Interviewer: The target is a bacterial SCP2 domain-containing protein.

Target sequence: MYENAKQVFEEKIATKIKTDPSKAKAIGALVVFHITGAQQGDWTLDCSKEPAILAEGGTEGAKVEVTMSEEDFVKLANGGLNPQMAFLGGKLKVKGDMGLAIKLGQILT

Starting nanobody, numbered sequentially along its chain: QVQLVETGGGLVQPGGSLRLSCTASGFTISDGSATWYRQAPGKQRELVAVIVEPGGSTNYTDSVRGRFTISRDNTKNMVYLQMNSLKPEDTAVYYCNVGYNPSWGQGTQVTVSS

This is the structural model for those sequences.
């Protein structure tokens, strides 16, 4: 199980975009994650590149921005929280293209 | 490939009810989540309701909470949306989805009009 957001990004997400690049290619756009909480931070997943680029830090101009607490983000990555349930429950907030946000579920889960 | 077929839409008066149905092929609904989305003219598609496996937990967008009920029938591999107390603001094409499938069905038109 993942213990923090950094592990989720650097291990789960980084591995997914390397081993199955078709998921990131289907998104084809710049995505920013805003992780909130005591150790908050931004992460950028640039799916407009081949291969996709994952970087710590935020950027401007993302087609999709996802906001989530670290606790909930880790639960989601560990299979303890459904992204669509989290969205409707206010635990996951989306700004931008909802169609692309749906495709993110294939990378995050 | 997942194929989605939505049915049950129609024209109804405010305060009326409709039941939408969704058939999915290429995906067993009991293996994941099922959702309903809607898209009104000129607006982005919005998530309306979700039911998750296991456990059958549900949630809804605020504007339909208490009026709409999502359910599933695993023996028929079908998802439903019971819509009560319909308002003109509920007018939209309704789409179901399963898991995180990027493809959409044609949807079913719901029109709530005096």
């Amino acid at each position: 199980m993942y213990e923090n957001a950094k592990q989720v990004f650097e291990e789960k997400i980084a591995t997914k975009i390397k081993t199955d690049p078709s998921k990131a290619k289907a998104i084809g756009a710049l995505v920013v994650f805003h992780i909130t909480g005591a150790q908050q931070g931004d992460w950028t997943l640039d799916c407009s590149k081949e291969p996709a680029i994952l970087a710590e830090g935020g950027t401007e101009g993302a087609k999709v921005e996802v906001t989530m607490s670290e606790e909930d983000f880790v639960k989601l990555a560990n299979g303890g929280l459904n992204p669509q349930m989290a969205f409707l429950g206010g635990k996951l907030k989306v700004k931008g293209d909802m169609g692309l946000a749906i495709k993110l579920g294939q990378i995050l889960t | 490939q997942v194929q989605l077929v939505e049915t049950g839409g129609g024209l109804v008066q405010p305060g009326g009810s409709l039941r939408l149905s969704c058939t999915a092929s290429g995906f067993t609904i009991s293996d994941g989540s099922a959702t309903w989305y809607r898209q009104a003219p000129g607006k982005q598609r919005e998530l309306v309701a979700v039911i998750v496996e296991p456990g059958g937990s549900t949630n809804y967008t605020d504007s339909v909470r208490g009026r709409f009920t999502i359910s599933r029938d695993n023996t028929k591999n079908m998802v439903y949306l019971q819509m009560n107390s319909l308002k003109p603001e509920d007018t939209a094409v309704y789409y179901c989805n399963v898991g995180y499938n990027p493809s959409w069905g044609q949807g079913t038109q719901v029109t709530v009009s005096s």

All structures and binding outcomes here are computed rather than measured.

Could you estimate whether the binder change V52L strengthens, weakens or preserves binding?

Designer: It weakens it greatly, by this estimate. Val52, in the binder's CDR2 loop, rests against the target's Asn82 and Met85. Leucine is similarly hydrophobic but longer, and this variant has no reliable pose to show what goes wrong. The starting design remains the parent sequence.

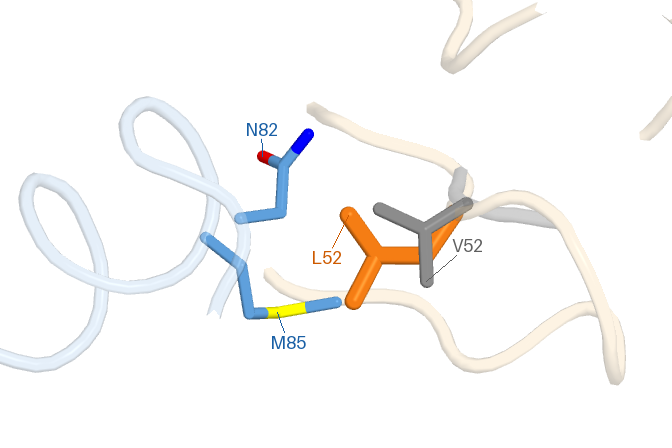
V52L overlaid on the parent's pose near target Asn82 and Met85, with the old side chain gray, the new one orange and target residues blue. Here and below, any dashes link polar atoms that lie close in one sampled model; the text follows the consensus of the predictions, so the two can differ.

Interviewer: How should S57W+T58W be ranked against the parent sequence?

Designer: Far below it in predicted binding. Ser57 and Thr58 in CDR2 only graze target Met85, and with two tryptophans the binder cannot be placed with confidence. Their bulk may be hard to accommodate, though neither can be blamed alone.

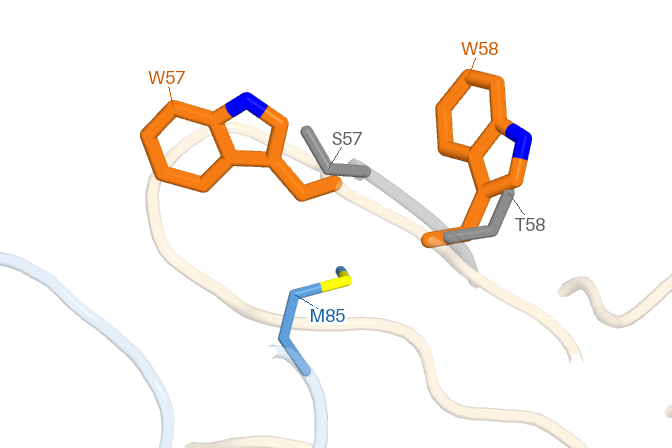
S57W+T58W overlaid on the parent's pose, beside target Met85.

Interviewer: Predict the consequence of S33T+S57E for target engagement.

Designer: Probably stronger engagement, so both changes enter the parent sequence. In CDR1, Ser33 hydrogen-bonds to target Gln84, whereas Thr33 bonds to target Asn82. The binder's Glu57 now lies against target Met85, plausibly using its longer carbon chain. Elsewhere, binder Gln44 gains hydrogen bonds to the backbone of target Gly96 and Met98, while binder Gly99 loses its backbone bond to Gln84. Either change could supply the benefit.

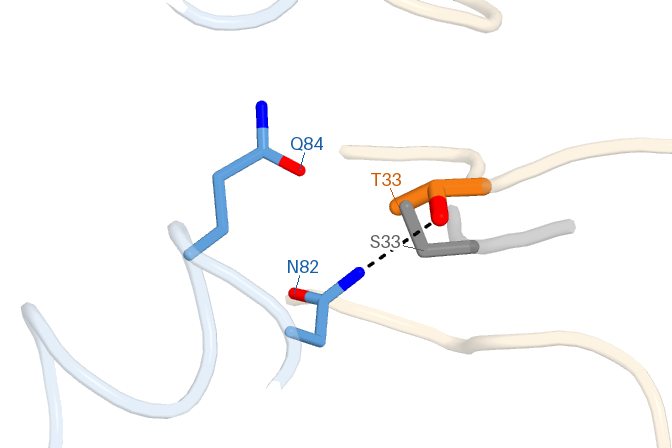
S33T with target Asn82 and Gln84.

Interviewer: Would you expect T33S+P102D to strengthen, weaken or preserve binding?

Designer: Preserve it, by this estimate, and neither change is kept. Binder Ser33 switches back from target Asn82 to Gln84. In CDR3, Pro102 sits against target Lys103, while Asp102 only brushes that lysine and the target's Ala26 and Gln106. No salt bridge appears despite the opposite charges.

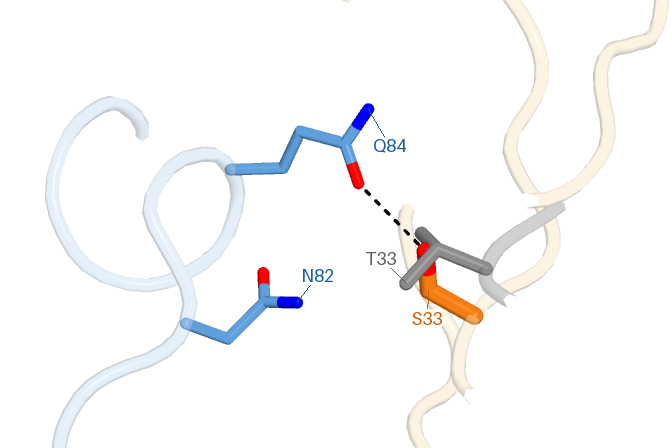
T33S with target Asn82 and Gln84.

Interviewer: Where does T35N rank against the parent sequence?

Designer: About level in predicted binding. Threonine and asparagine at this CDR1 position both lean on target Gln84, so these two modest polar side chains seem to do the same job. The binder keeps Thr35.

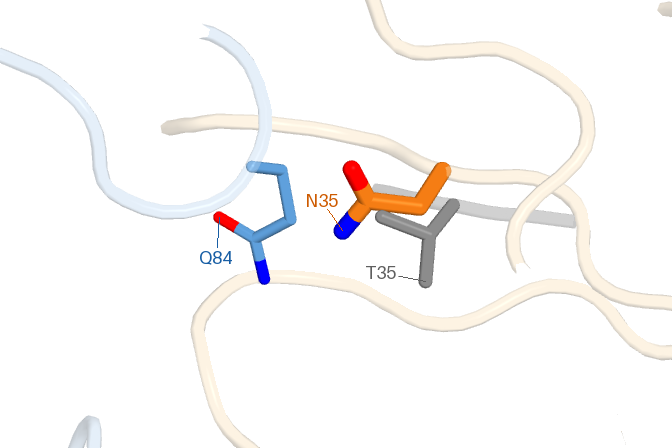
T35N with target Gln84.

Interviewer: What do you predict for engagement with T35Y+Y100A?

Designer: Probably weaker engagement. Binder Tyr35 maintains the contact with target Gln84. In CDR3, Tyr100 covers the target's Pro83, Gln84, Gly105 and Thr109 and has a backbone hydrogen bond to Gln106, whereas Ala100 just skims Gln106. Losing the ring is a likely cause, although the pair does not isolate it.

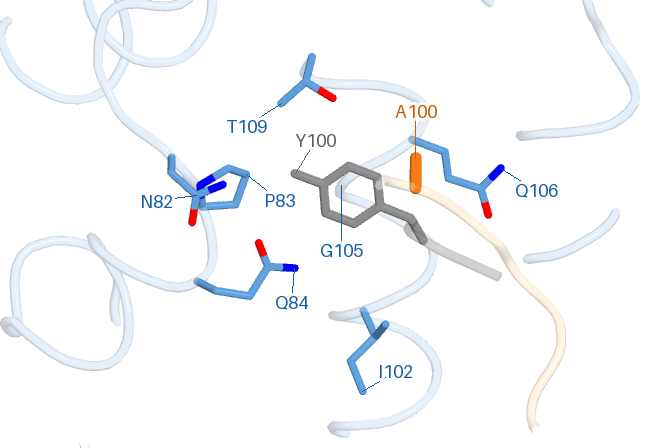
Y100A with target Pro83, Gln84, Gly105, Gln106 and Thr109.

Interviewer: What is your best estimate of how E53P+G99N affects binding?

Designer: It strengthens it, by this estimate, and both changes are carried forward. Neither glutamate nor proline at CDR2 position 53 makes a lasting target contact. In CDR3, Gly99 has none either, and Asn99 only just reaches target Gln106. The contacts do not explain the gain; an effect on loop shape is possible.

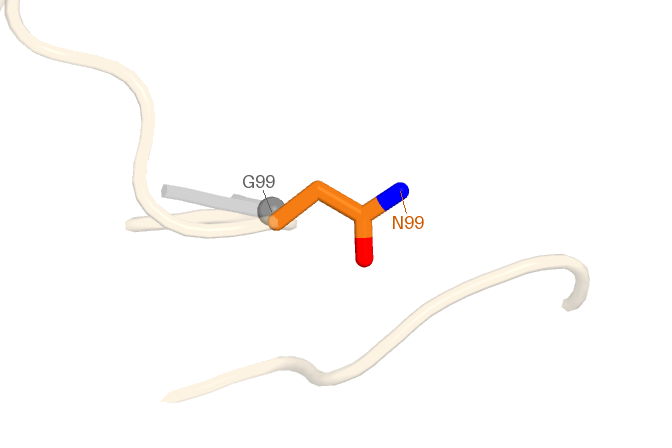
G99N, with no target residue near enough to be drawn.

Interviewer: How does V52Y+Y100P compare with that parent sequence?

Designer: It ranks far below in predicted binding. Binder Val52 touches target Asn82 and Met85, while binder Tyr100 hydrogen-bonds to Asn82 and spreads over the neighbouring surface. No dependable pose emerges for the variant. Tyrosine might crowd position 52, and proline removes an aromatic ring while constraining CDR3, so either could be responsible.

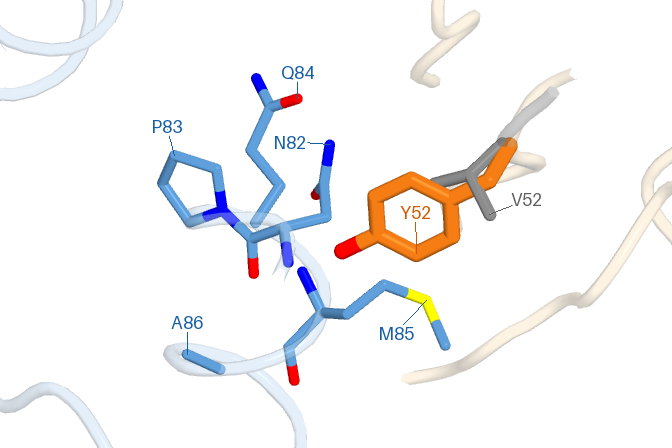
V52Y overlaid on the parent's pose, with target Asn82 through Ala86.

Interviewer: Predict the consequence of Y100F.

Designer: Probably stronger engagement, and Phe100 joins the parent sequence. Without the hydroxyl, it loses the hydrogen bond to target Asn82 and the contact with Thr109. The ring still meets the target's Pro83, Gln84 and Gly105 and now reaches Ile102, while the binder's own Pro102 leaves target Lys103. I infer that this patch rewards nonpolar packing more than that hydrogen bond.

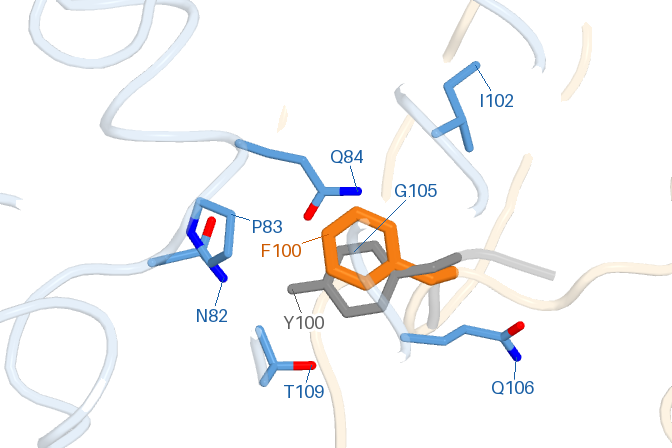
Y100F with target Asn82, Pro83, Gln84, Ile102, Gly105 and Thr109.

Interviewer: Does V50W strengthen, weaken or preserve binding, in your estimate?

Designer: It is predicted to weaken it severely. Val50 in CDR2 nestles against Gln84, Met85 and Leu88 on a target helix. With tryptophan, the binder's placement becomes uncertain, which suggests that a space suited to valine cannot take the large indole ring.

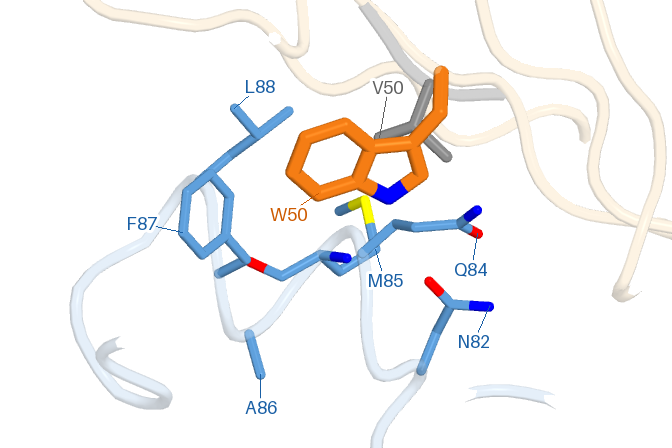
V50W overlaid on the parent's pose, with target Gln84, Met85, Phe87 and Leu88.

Interviewer: How should N59F be ranked?

Designer: Far below the parent sequence, as modelled. Asn59 in CDR2 lies against target Met85 and Leu88. Those hydrophobic neighbours might seem to invite phenylalanine, yet the variant finds no convincing pose. Size and shape may matter more here than matching hydrophobicity.

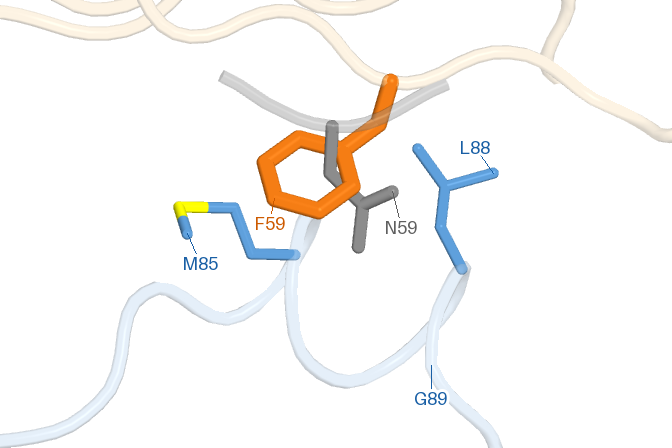
N59F with target Met85, Leu88 and Gly89.

Interviewer: What should T33S+F100N do to engagement?

Designer: Probably weaken it. Binder Ser33 gives up threonine's hydrogen bond to target Asn82 and only grazes Asn82 and Gln84. Binder Asn100 hydrogen-bonds to target Gln84 and has a backbone bond to Gln106, but the ring's packing is gone. Framework Leu47 also loses touch with target Phe87. The polar contacts apparently do not repay these losses.

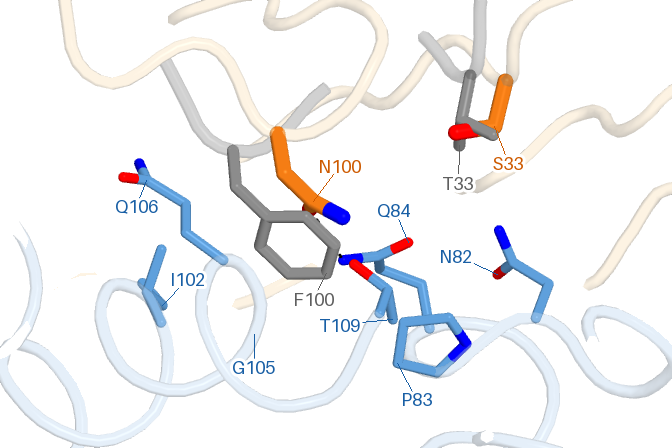
T33S+F100N with target Asn82, Pro83, Gln84, Ile102 and Gln106.

Interviewer: Could you estimate the effect of V50D on binding?

Designer: Much weaker, by this estimate, with no trustworthy pose. Aspartate is close to valine in size, but it would put a charge against target Met85 and Leu88, where binder Val50 offers a nonpolar surface. Stripping water from that charge is probably costly.

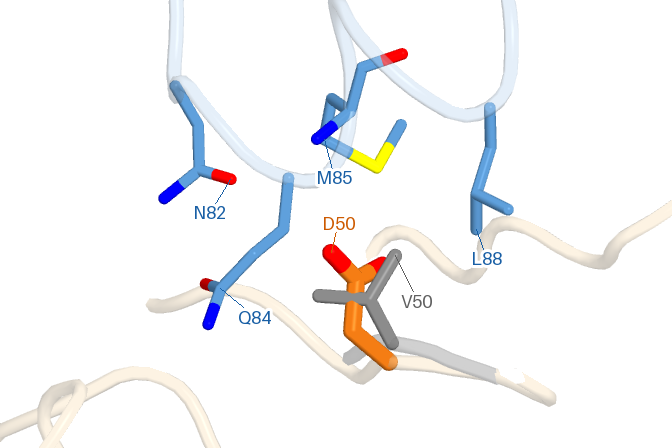
V50D overlaid on the parent's pose, with target Asn82, Gln84, Met85 and Leu88.

Interviewer: Where would you rank E57F+N59Q?

Designer: Far below the parent sequence in predicted binding. The binder's Glu57 and Asn59 both touch target Met85, and Asn59 also meets Leu88. The variant cannot be positioned reliably. Both replacements are larger and may disturb the fit of CDR2, but their effects cannot be separated.

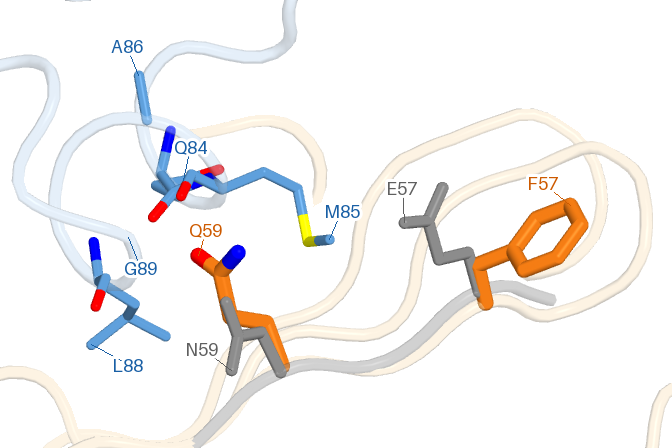
E57F+N59Q overlaid on the parent's pose, with target Gln84, Met85, Ala86, Leu88 and Gly89.

Interviewer: Predict the consequence of T58D+N59F.

Designer: Probably much weaker engagement. Binder Thr58 has only a glancing contact with target Met85, whereas Asn59 sits against that methionine and target Leu88. The variant has no settled pose. N59F already fares badly alone, and the neighbouring aspartate does not rescue it.

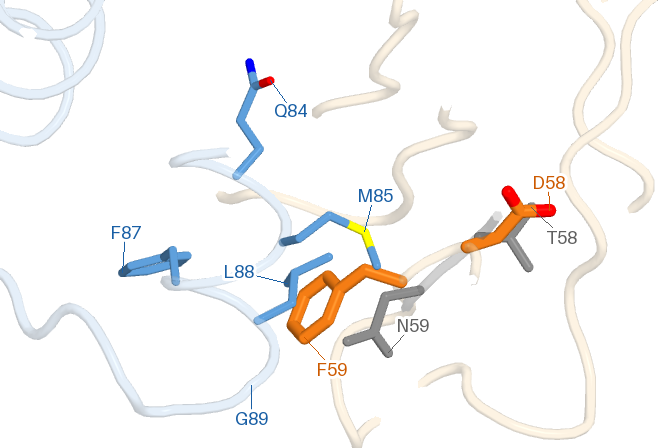
T58D+N59F overlaid on the parent's pose, with target Gln84, Met85, Phe87, Leu88 and Gly89.

Interviewer: Would N59D+F100R strengthen, weaken or preserve binding?

Designer: Weaken it greatly, by this estimate. Binder Asp59 retains the contacts with target Met85 and Leu88. Binder Arg100 touches target Gln84, hydrogen-bonds to Thr109 and has a backbone bond to Gln106, but lacks the ring's packing against Pro83, Ile102 and Gly105. Both changes bring charge to largely nonpolar surfaces, which may explain the drop.

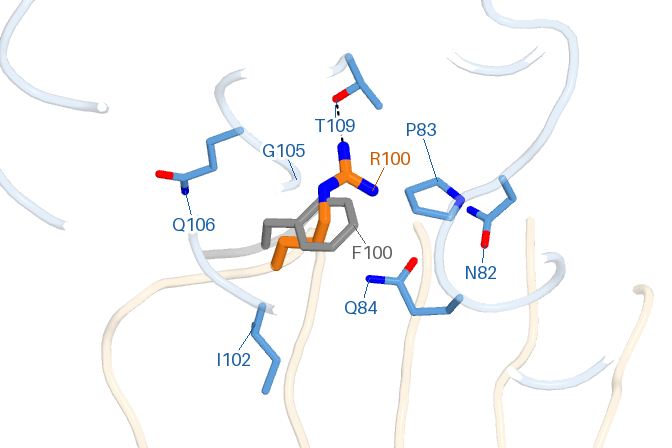
F100R with target Pro83, Gln84, Ile102, Gly105, Gln106 and Thr109.

Interviewer: How does T33N+V50Y rank against the parent sequence?

Designer: Far below, as predicted. No clear pose shows whether binder Asn33 could keep threonine's bond to target Asn82. Tyrosine may overfill the space that binder Val50 occupies beside target Gln84, Met85 and Leu88. That would agree with V50W, though T33N could contribute.

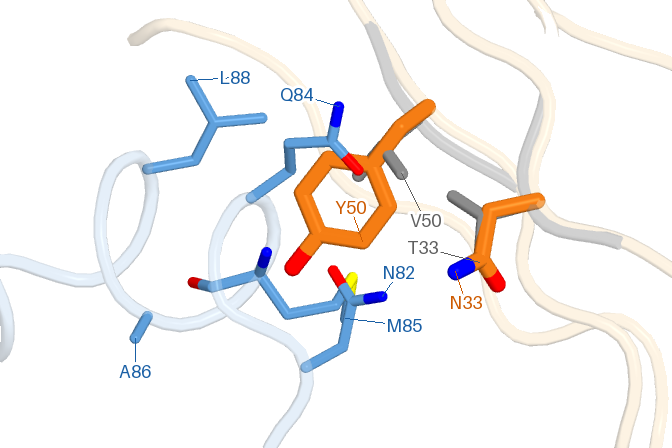
T33N+V50Y overlaid on the parent's pose, with target Asn82, Gln84, Met85, Ala86 and Leu88.

Interviewer: What do you predict for T33I+V50E?

Designer: Probably much weaker engagement, and the binding geometry is unresolved. Isoleucine lacks the hydroxyl that binder Thr33 can offer target Asn82, and glutamate brings charge toward target Met85 and Leu88. The result resembles V50D, but either change could hurt.

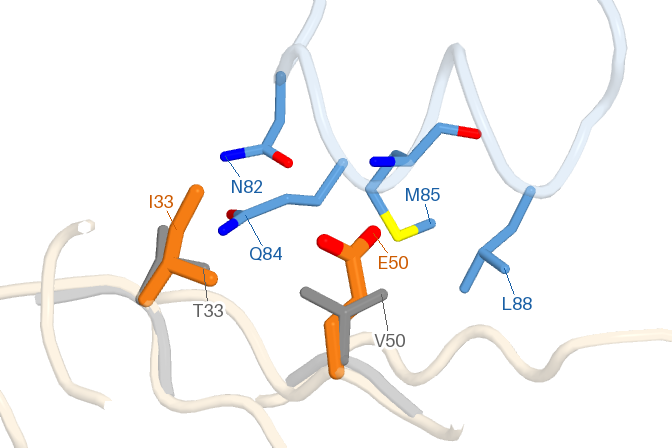
T33I+V50E overlaid on the parent's pose, with target Asn82, Gln84, Met85 and Leu88.

Interviewer: What is your best estimate for V52L+P54S?

Designer: It strengthens binding, by this estimate, and both changes are kept. In CDR2, Leu52 touches target Asn82 and Met85 just as valine does, while neither Pro54 nor Ser54 holds a steady target contact. The contacts therefore leave the gain unexplained. V52L alone fares very poorly in the starting design, so its effect seems to depend on context. Ser54, or earlier changes such as E53P, may let the loop accommodate leucine.

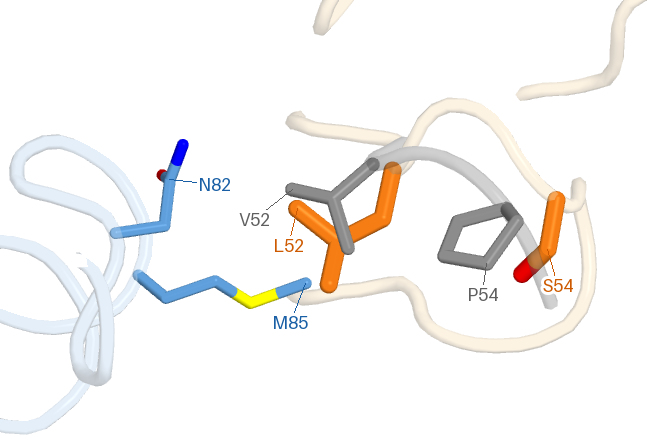
V52L+P54S with target Asn82 and Met85.

Interviewer: Which design is the best overall?

Designer: The one carrying S33T+V52L+E53P+P54S+S57E+G99N+Y100F. Its predicted binding is far better than that of the starting design, and its interface is modelled with confidence.

Final sequence: QVQLVETGGGLVQPGGSLRLSCTASGFTISDGTATWYRQAPGKQRELVAVILPSGGETNYTDSVRGRFTISRDNTKNMVYLQMNSLKPEDTAVYYCNVNFNPSWGQGTQVTVSS

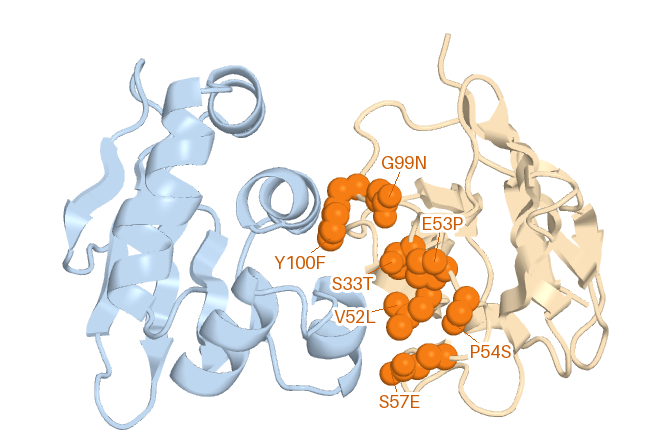
The whole final complex, with the target pale blue, the binder pale orange and side chains that differ from the start as orange spheres.

Interviewer: What does this target want from a binder?

Designer: The predictions favor close, largely nonpolar packing on two helical patches of the target, Pro83 to Leu88 and Ile102 to Gln106. At binder position 100 they favor phenylalanine, which spans both. Position 50 is best served by compact, hydrophobic valine, and position 59 by small, neutral asparagine. The binder's Thr33 bonds to target Asn82, and its Glu57 and Leu52 meet target Met85, though each gains only alongside another change.

Binder Thr35 rests on target Gln84, where asparagine does about as well. The framework also takes part, although no trial tests it: its Tyr37 and Trp104 meet target Ile102, its Leu47 meets target Gln84, Phe87 and Leu88, and its Gln44 hydrogen-bonds to the target backbone at Gly96 and Met98.

The predictions disfavor large rings or negative charge at binder position 50, and phenylalanine at 59. On the evidence of paired changes only, they also disfavor aromatics at 57 and 58, and giving up the ring at 100, even in exchange for new hydrogen bonds.